The target is a Panacea domain-containing protein from Prevotella pectinovora, possibly a single domain of it: MELSSIDYAKLISWLALHRSHVTLGRTQVQKILFICYGLYYAKNNRLLFDDDRPQAWPFGPVFPRSYKRYSTYVSTDLSDKEKEEFLKDRDTLFTITMLTDKLSFCTARELSEWSHQPDSPWSKAVLKDGKLKWSQELDPEDIKNFFTGEEWKIGLNRVN

The starting design is a 63-residue minibinder: MSIKFKKLVKRFLKEFPYEESYMTVRGYLYLLKQTPPGSKLYKEIVEDLEKFIEKYFKKRRKR

Computed backbone of the complex, before any changes:
């Protein structure tokens, strides 16, 4: 079973509800998902999923497929079969769980402000070639480089 | 940006009717901080922000 951007968005929403008693909005989920996606790529040199690519939308990085699936809140409806699929990669599940625990209390505004910072993958995509361009895919190498070190933690106090 | 438009941006952020709209305007402001004033790119960003904010306030003039 191939796990999609939508599956991981649901996982994040489910974890926040059941572990932190927080119902995340779709924008919060998108930013947490972006961090999980970037850290996975930096660690494993492979994409977490390949059905969706993050794009530079005005309010920050967005995975269009998973974002458009939900209007306000991301479903927390995980079947036993879906849970079993996530358990096949325990290291990734652990990382996503720990990040979600830390980030569930960040507001959509805090996460969005973080994603807009100078030299972020979002900033580089929007201003590429000296032009304002929305909905550009974030460059995978910019994502990898940003999450390889400790600089992604700057401006995101809950993960320090 | 002009003084009048700076005041309009501040009003928009104070009223923040949708989180995504608020974060959108913040995104533009972060881009302006990274862009030399007087450059072609700076003007392009300001013009795009003006269109966004004017469209939003136009829709809100009911009541």
């Amino acid at each position: 079973m191939e796990l999609s951007s939508i599956d991981y968005a649901k996982l994040i929403s489910w974890l926040a509800l059941h572990r932190s008693h927080v119902t995340l909005g779709r924008t919060q989920v998108q930013k947490i998902l972006f961090i999980c996606y970037g850290l996975y790529y930096a660690k494993n040199n492979r994409l977490l999923f390949d059905d969706d690519r993050p794009q530079a939308w005005p309010f920050g990085p967005v995975f269009p497929r998973s974002y458009k699936r939900y209007s306000t809140y991301v479903s927390t409806d995980l079947s036993d079969k879906e849970k079993e699929e996530f358990l096949k990669d325990r290291d990734t599940l652990f990382t996503i769980t720990m990040l979600t625990d830390k980030l569930s209390f960040c507001t959509a505004r805090e996460l969005s402000e973080w994603s807009h910072q100078p030299d972020s993958p979002w900033s580089k995509a929007v201003l590429k070639d000296g032009k304002l361009k929305w909905s550009q895919e974030l460059d995978p190498e910019d994502i990898k480089n940003f999450f390889t070190g400790e600089e992604w933690k700057i401006g995101l106090n809950r993960v320090n | 940006m002009s003084i009048k438009f700076k005041k309009l941006v501040k009003r928009f952020l104070k009223e923040f009717p949708y989180e995504e709209s608020y974060m959108t305007v913040r995104g533009y402001l972060y881009l302006l901080k990274q862009t030399p004033p007087g450059s072609k790119l700076y003007k392009e960003i300001v013009e795009d922000l003006e269109k966004f904010i004017e469209k939003y306030f136009k829709k809100r003039r009911k009541r």

The binder's second helix lies across a site that includes the target's Pro58 and Phe59, the charged Arg109 and Glu113, and a hydrophobic patch of Trp122, Val126, Leu127 and Trp134. Its third helix meets the target loop around Leu132. All structures and binding effects described here come from prediction, not laboratory measurement. Substitutions are always in the binder.

Next to the starting design, the variant with alanine in place of Tyr30 is predicted to bind better. The tyrosine, on the second helix, hydrogen-bonds to the target's Glu113 and rests against His116. Alanine keeps only the His116 contact, while the binder's Gln34 gains a hydrogen bond to that histidine's backbone. A smaller side chain may let the helix settle more comfortably. This variant becomes the current lead.

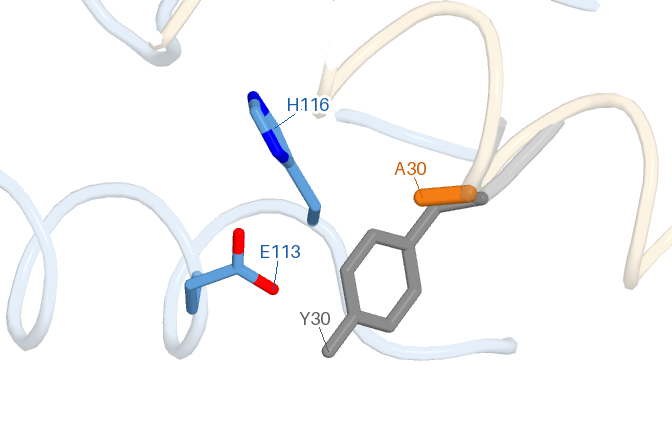
Alanine in place of Tyr30 near the target's Glu113 and His116, with the old side chain gray, the new one orange and target residues blue. Throughout, dashed lines are the polar contacts of just the one model drawn; the text follows the consensus of the predictions, so the two can differ.

Our model suggests that lysine in place of Arg26, together with threonine in place of Glu44, does not affect recognition of the target. Lysine gives up the arginine's salt bridge to the target's Glu113 and only grazes that region. Threonine, on the third helix, still touches the target's Leu132. The bridge seems dispensable, but the lead stands.

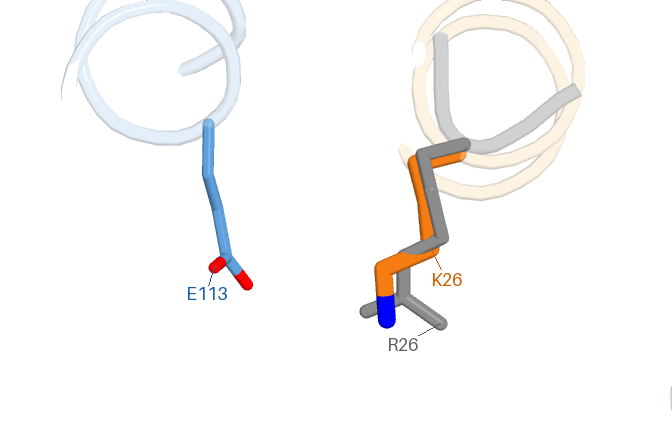
Lysine in place of Arg26, with the target's Glu113.

Putting isoleucine in place of Thr24 and asparagine in place of Asp48 weakens predicted binding. Isoleucine extends its contact from the target's Pro58 to Phe59, while asparagine stays against Leu132 but loses the hydrogen bond to Trp134. Either crowding or the missing bond could be responsible, and neither substitution is kept.

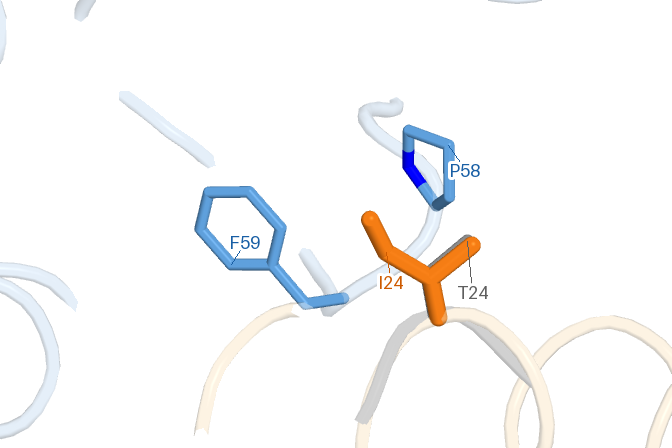
Isoleucine in place of Thr24, with the target's Pro58 and Phe59.

Compared with the current lead, the variant with aspartate in place of Leu31 is expected to bind far worse. The leucine nestles among the target's Trp122, Val126, Leu127 and Trp134; with aspartate, the model finds no reliable binding arrangement. Burying a charge among these greasy side chains is probably too costly.

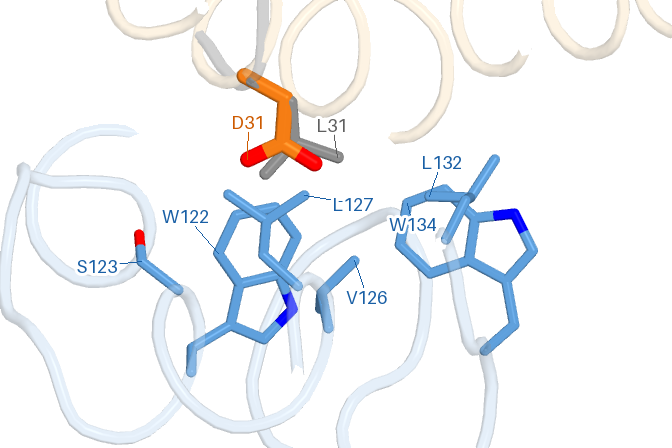
Aspartate in place of Leu31, overlaid on the earlier design's pose, with the target's Trp122, Val126, Leu127 and Trp134.

The model indicates that serine in place of Thr24 makes little difference to recognition. Both side chains touch the target's Pro58, so threonine's extra methyl group appears unnecessary. The lead keeps threonine.

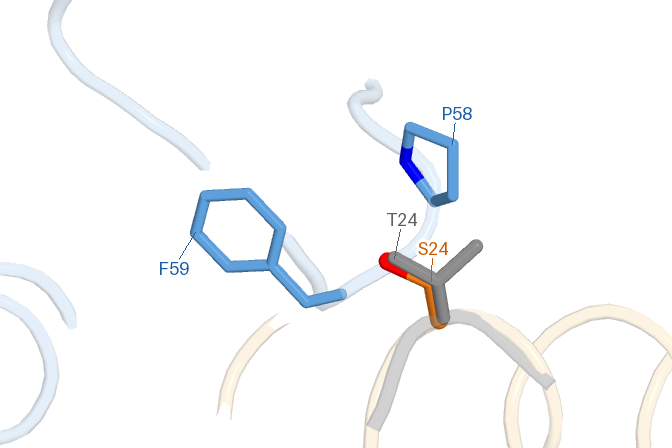
Serine in place of Thr24, with the target's Pro58 and Phe59.

Leucine in place of Met23 leaves predicted binding as it is. Methionine reaches from the second helix to the target's Thr27, Phe59, Ala108, Arg109 and Ser112. Leucine, similarly sized and hydrophobic, retains all but Thr27, which may explain why it serves as well. Methionine stays.

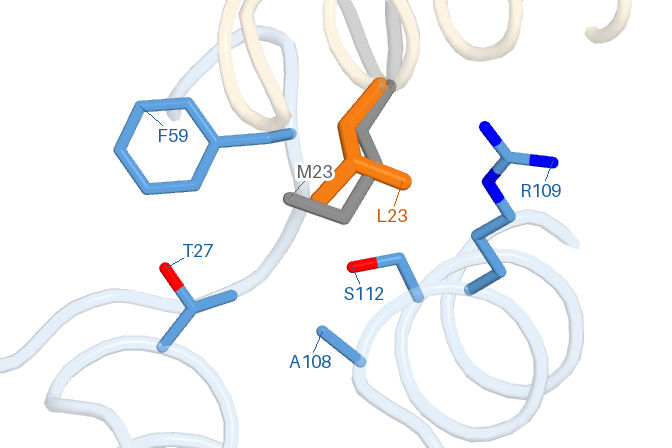
Leucine in place of Met23, with the target's Thr27, Phe59, Ala108, Arg109 and Ser112.

Beside the lead, the variant with aspartate in place of Tyr22 is predicted to bind equally well. Where tyrosine leans against the target's Arg109, aspartate forms a salt bridge. However, the binder's Arg26 loses its own bridge to the target's Glu113 and sits close to the like-charged Arg109. Gain and loss may cancel, and the lead is unchanged.

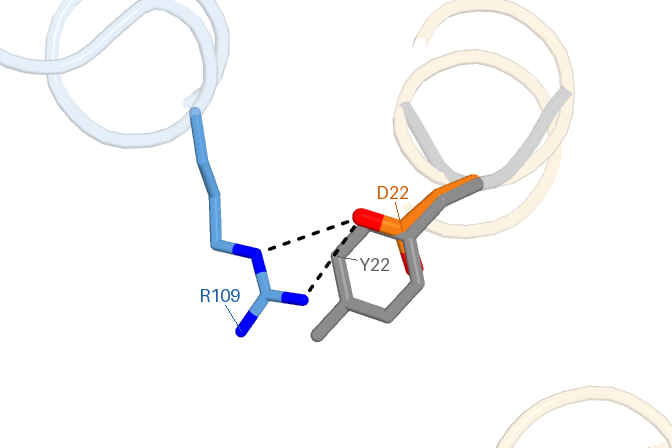
Aspartate in place of Tyr22, with the target's Arg109.

Our model suggests that tryptophan in place of Met23 severely hinders recognition. It touches the same target residues as leucine does, but its neighbors suffer: the binder's Glu20 loses contact with the target's Phe59, Tyr22 with Arg109, and Arg26 loosens against Glu113. The rigid double ring is probably too large for this spot.

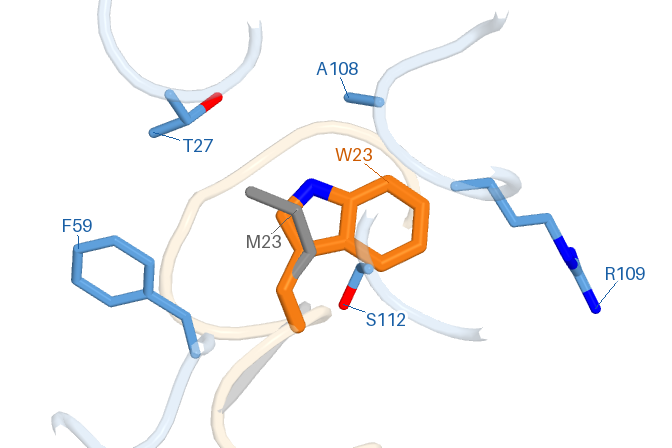
Tryptophan in place of Met23, with the target's Thr27, Phe59, Ala108, Arg109 and Ser112.

Glutamine in place of Leu31 greatly weakens computed binding. It touches the target's Val126 and Leu132 but abandons Trp122, Leu127 and Trp134, and the binder's Gln34 loses its bond to the His116 backbone. Together with the aspartate result, this suggests that the patch rejects polar side chains even without a charge.

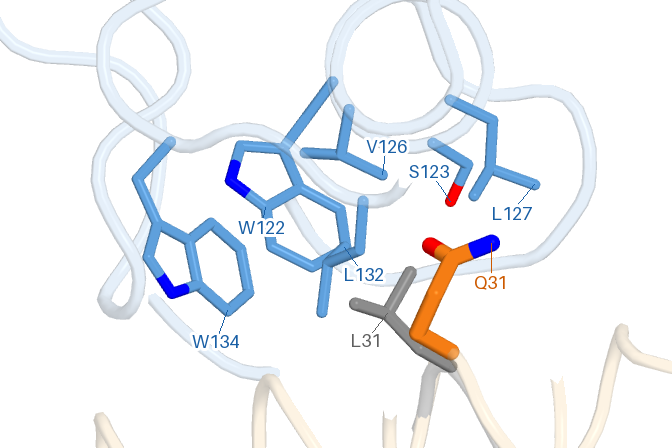
Glutamine in place of Leu31, with the target's Trp122, Val126, Leu127, Leu132 and Trp134.

Relative to the lead, the variant with leucine in place of Ile45 is expected to bind about as well. Either isomer gives the third helix a hydrophobic contact with the target's Leu132. The binder's Glu44 also picks up a hydrogen bond to that residue's backbone, without evident benefit, so isoleucine stays.

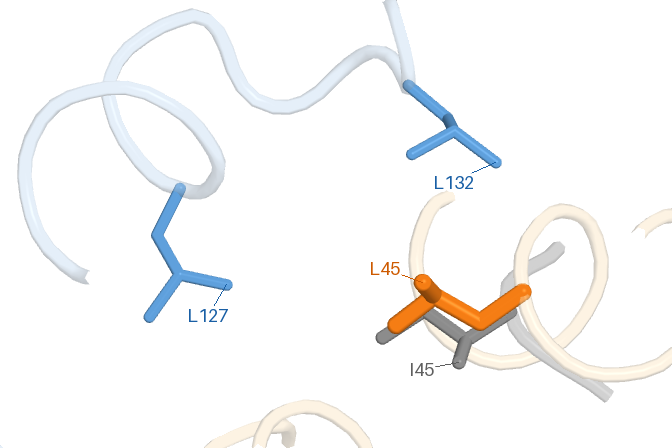
Leucine in place of Ile45, with the target's Leu127 and Leu132.

According to the model, histidine in place of Glu20 with lysine in place of Leu41 leaves recognition unaffected. Histidine preserves hydrogen bonds to the target's Thr27 and Tyr67 but loses the salt bridge to the target's Arg26. Lysine keeps touching the target's Leu127 and trades leucine's snug fit along the loop for backbone hydrogen bonds to Lys128 and Gly130. The binder's Asp48 loses its bond to Trp134, while its Pro17 backbone gains one to Arg109. These exchanges may balance, and neither substitution is adopted.

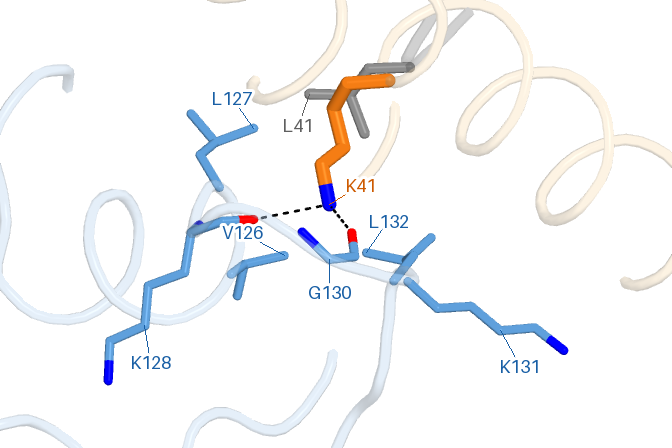
Lysine in place of Leu41, with the target's Leu127, Lys128, Gly130, Lys131 and Leu132.

Combining serine in place of Thr24 with glutamine in place of Glu44 strengthens predicted binding. Serine still touches the target's Pro58, and glutamine adds a hydrogen bond to the Leu132 backbone while keeping glutamate's contact there. The binder's Pro17 backbone also bonds to the target's Arg109, and its Glu19 to Thr27. Serine alone makes no difference, which points toward glutamine or the pairing, though similar backbone bonds appear in earlier variants without a gain. Both substitutions enter the current lead.

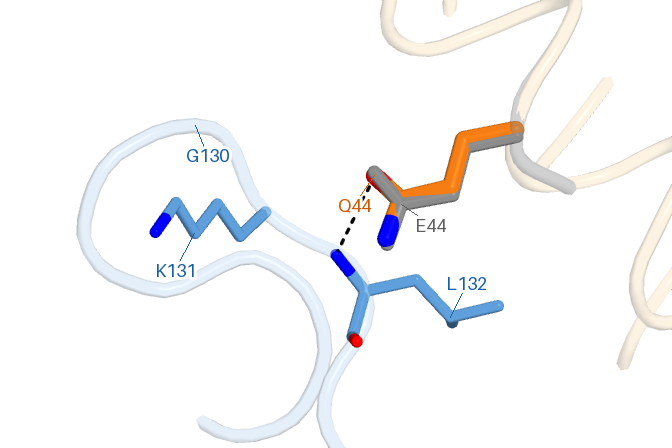
Glutamine in place of Glu44, with the target's Gly130, Lys131 and Leu132.

Next to this new lead, the variant with threonine in place of Glu19 and valine in place of Tyr28 is predicted to bind far worse. Glutamate bonds to the target's Thr27 and touches Ala108, whereas threonine makes no lasting contact. Valine still meets the target's Trp134 but cannot supply tyrosine's hydrogen bond. Both shorter side chains give something up, so the loss cannot be assigned to either.

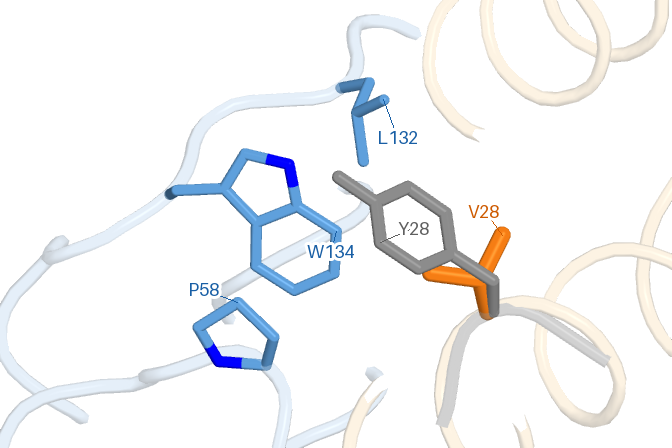
Valine in place of Tyr28, with the target's Pro58, Leu132 and Trp134.

Our model suggests that glutamate in place of Tyr56 does not alter recognition. Neither residue engages the target steadily from this part of the third helix. Elsewhere, the binder's Glu20 takes over the bond to the target's Thr27 from Glu19, apparently at no cost. The lead stands.

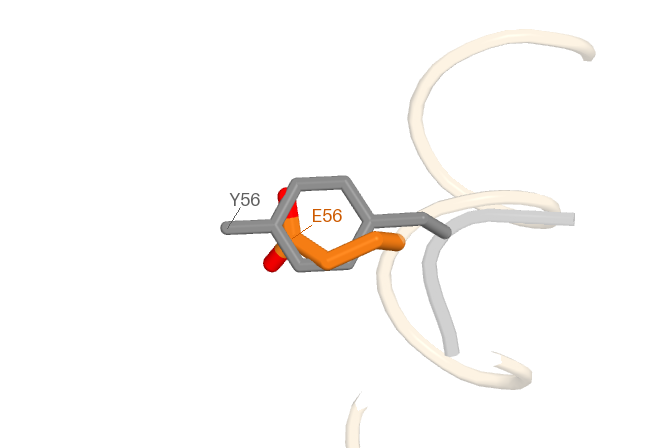
Glutamate in place of Tyr56, with no target residue close enough to draw.

Introducing tryptophan in place of Tyr22 and phenylalanine in place of Leu31 sharply weakens predicted binding. Tryptophan keeps the contact with the target's Arg109. Phenylalanine remains in the hydrophobic patch, adding Ser123 and Leu132 but losing Trp134, and the binder's Gln34 again loses its bond to His116. The ring may fit poorly where leucine fits well, although the tryptophan could also contribute. Both are discarded.

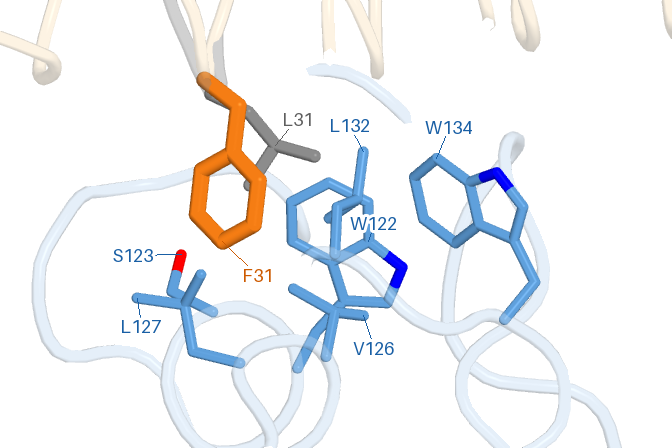
Phenylalanine in place of Leu31, with the target's Trp122, Ser123, Val126, Leu127, Leu132 and Trp134.

Compared with the lead, the variant with tryptophan in place of Phe57 and lysine in place of Arg60 is expected to bind equally well. These positions, late in the third helix, have no persistent target contact before or after, which likely explains the indifference. Neither substitution is kept.

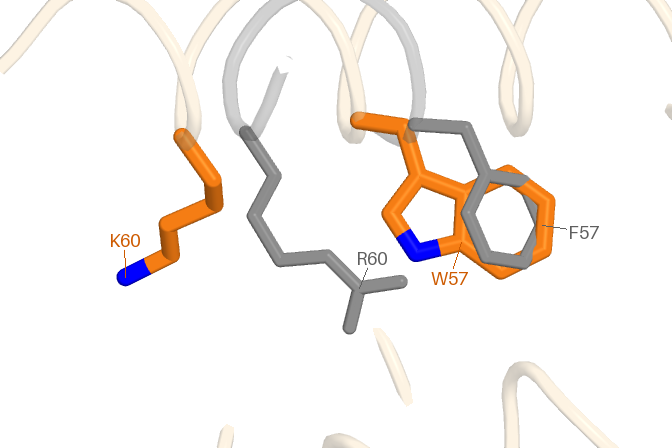
Tryptophan in place of Phe57 and lysine in place of Arg60, with no target residue close enough to draw.

The best design overall carries Ser24, Ala30 and Gln44, has a confidently modelled interface, and is predicted to bind better than the start: MSIKFKKLVKRFLKEFPYEESYMSVRGYLALLKQTPPGSKLYKQIVEDLEKFIEKYFKKRRKR

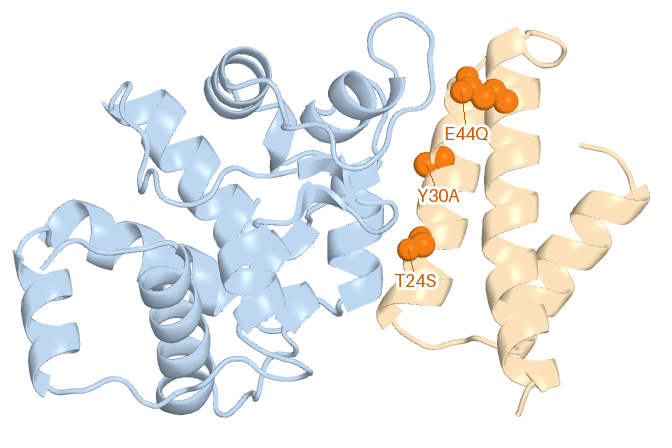
The whole final complex, with the target pale blue, the binder pale orange and side chains that differ from the start as orange spheres.

For this target, the predictions favor a binder with medium-sized hydrophobic anchors: leucine at position 31 against the target's Trp122, Val126, Leu127 and Trp134, and methionine or leucine at 23 near Phe59 and Ala108. They prefer alanine to tyrosine at 30, beside the target's His116, and accept serine or threonine at 24. Along the target's Leu132 loop, they favor glutamine at 44, at least alongside Ser24, and allow isoleucine or leucine at 45.

The binder's Glu19, Tyr28 and Asp48 are sensible hydrogen-bonding residues to retain, though each is changed only as part of a pair. Individual salt bridges seem negotiable, and positions 56, 57 and 60 tolerate the changes tried. What the predictions most clearly disfavor is a polar or charged side chain at 31 and a bulky ring at 23, with an aromatic ring at 31 also suspect.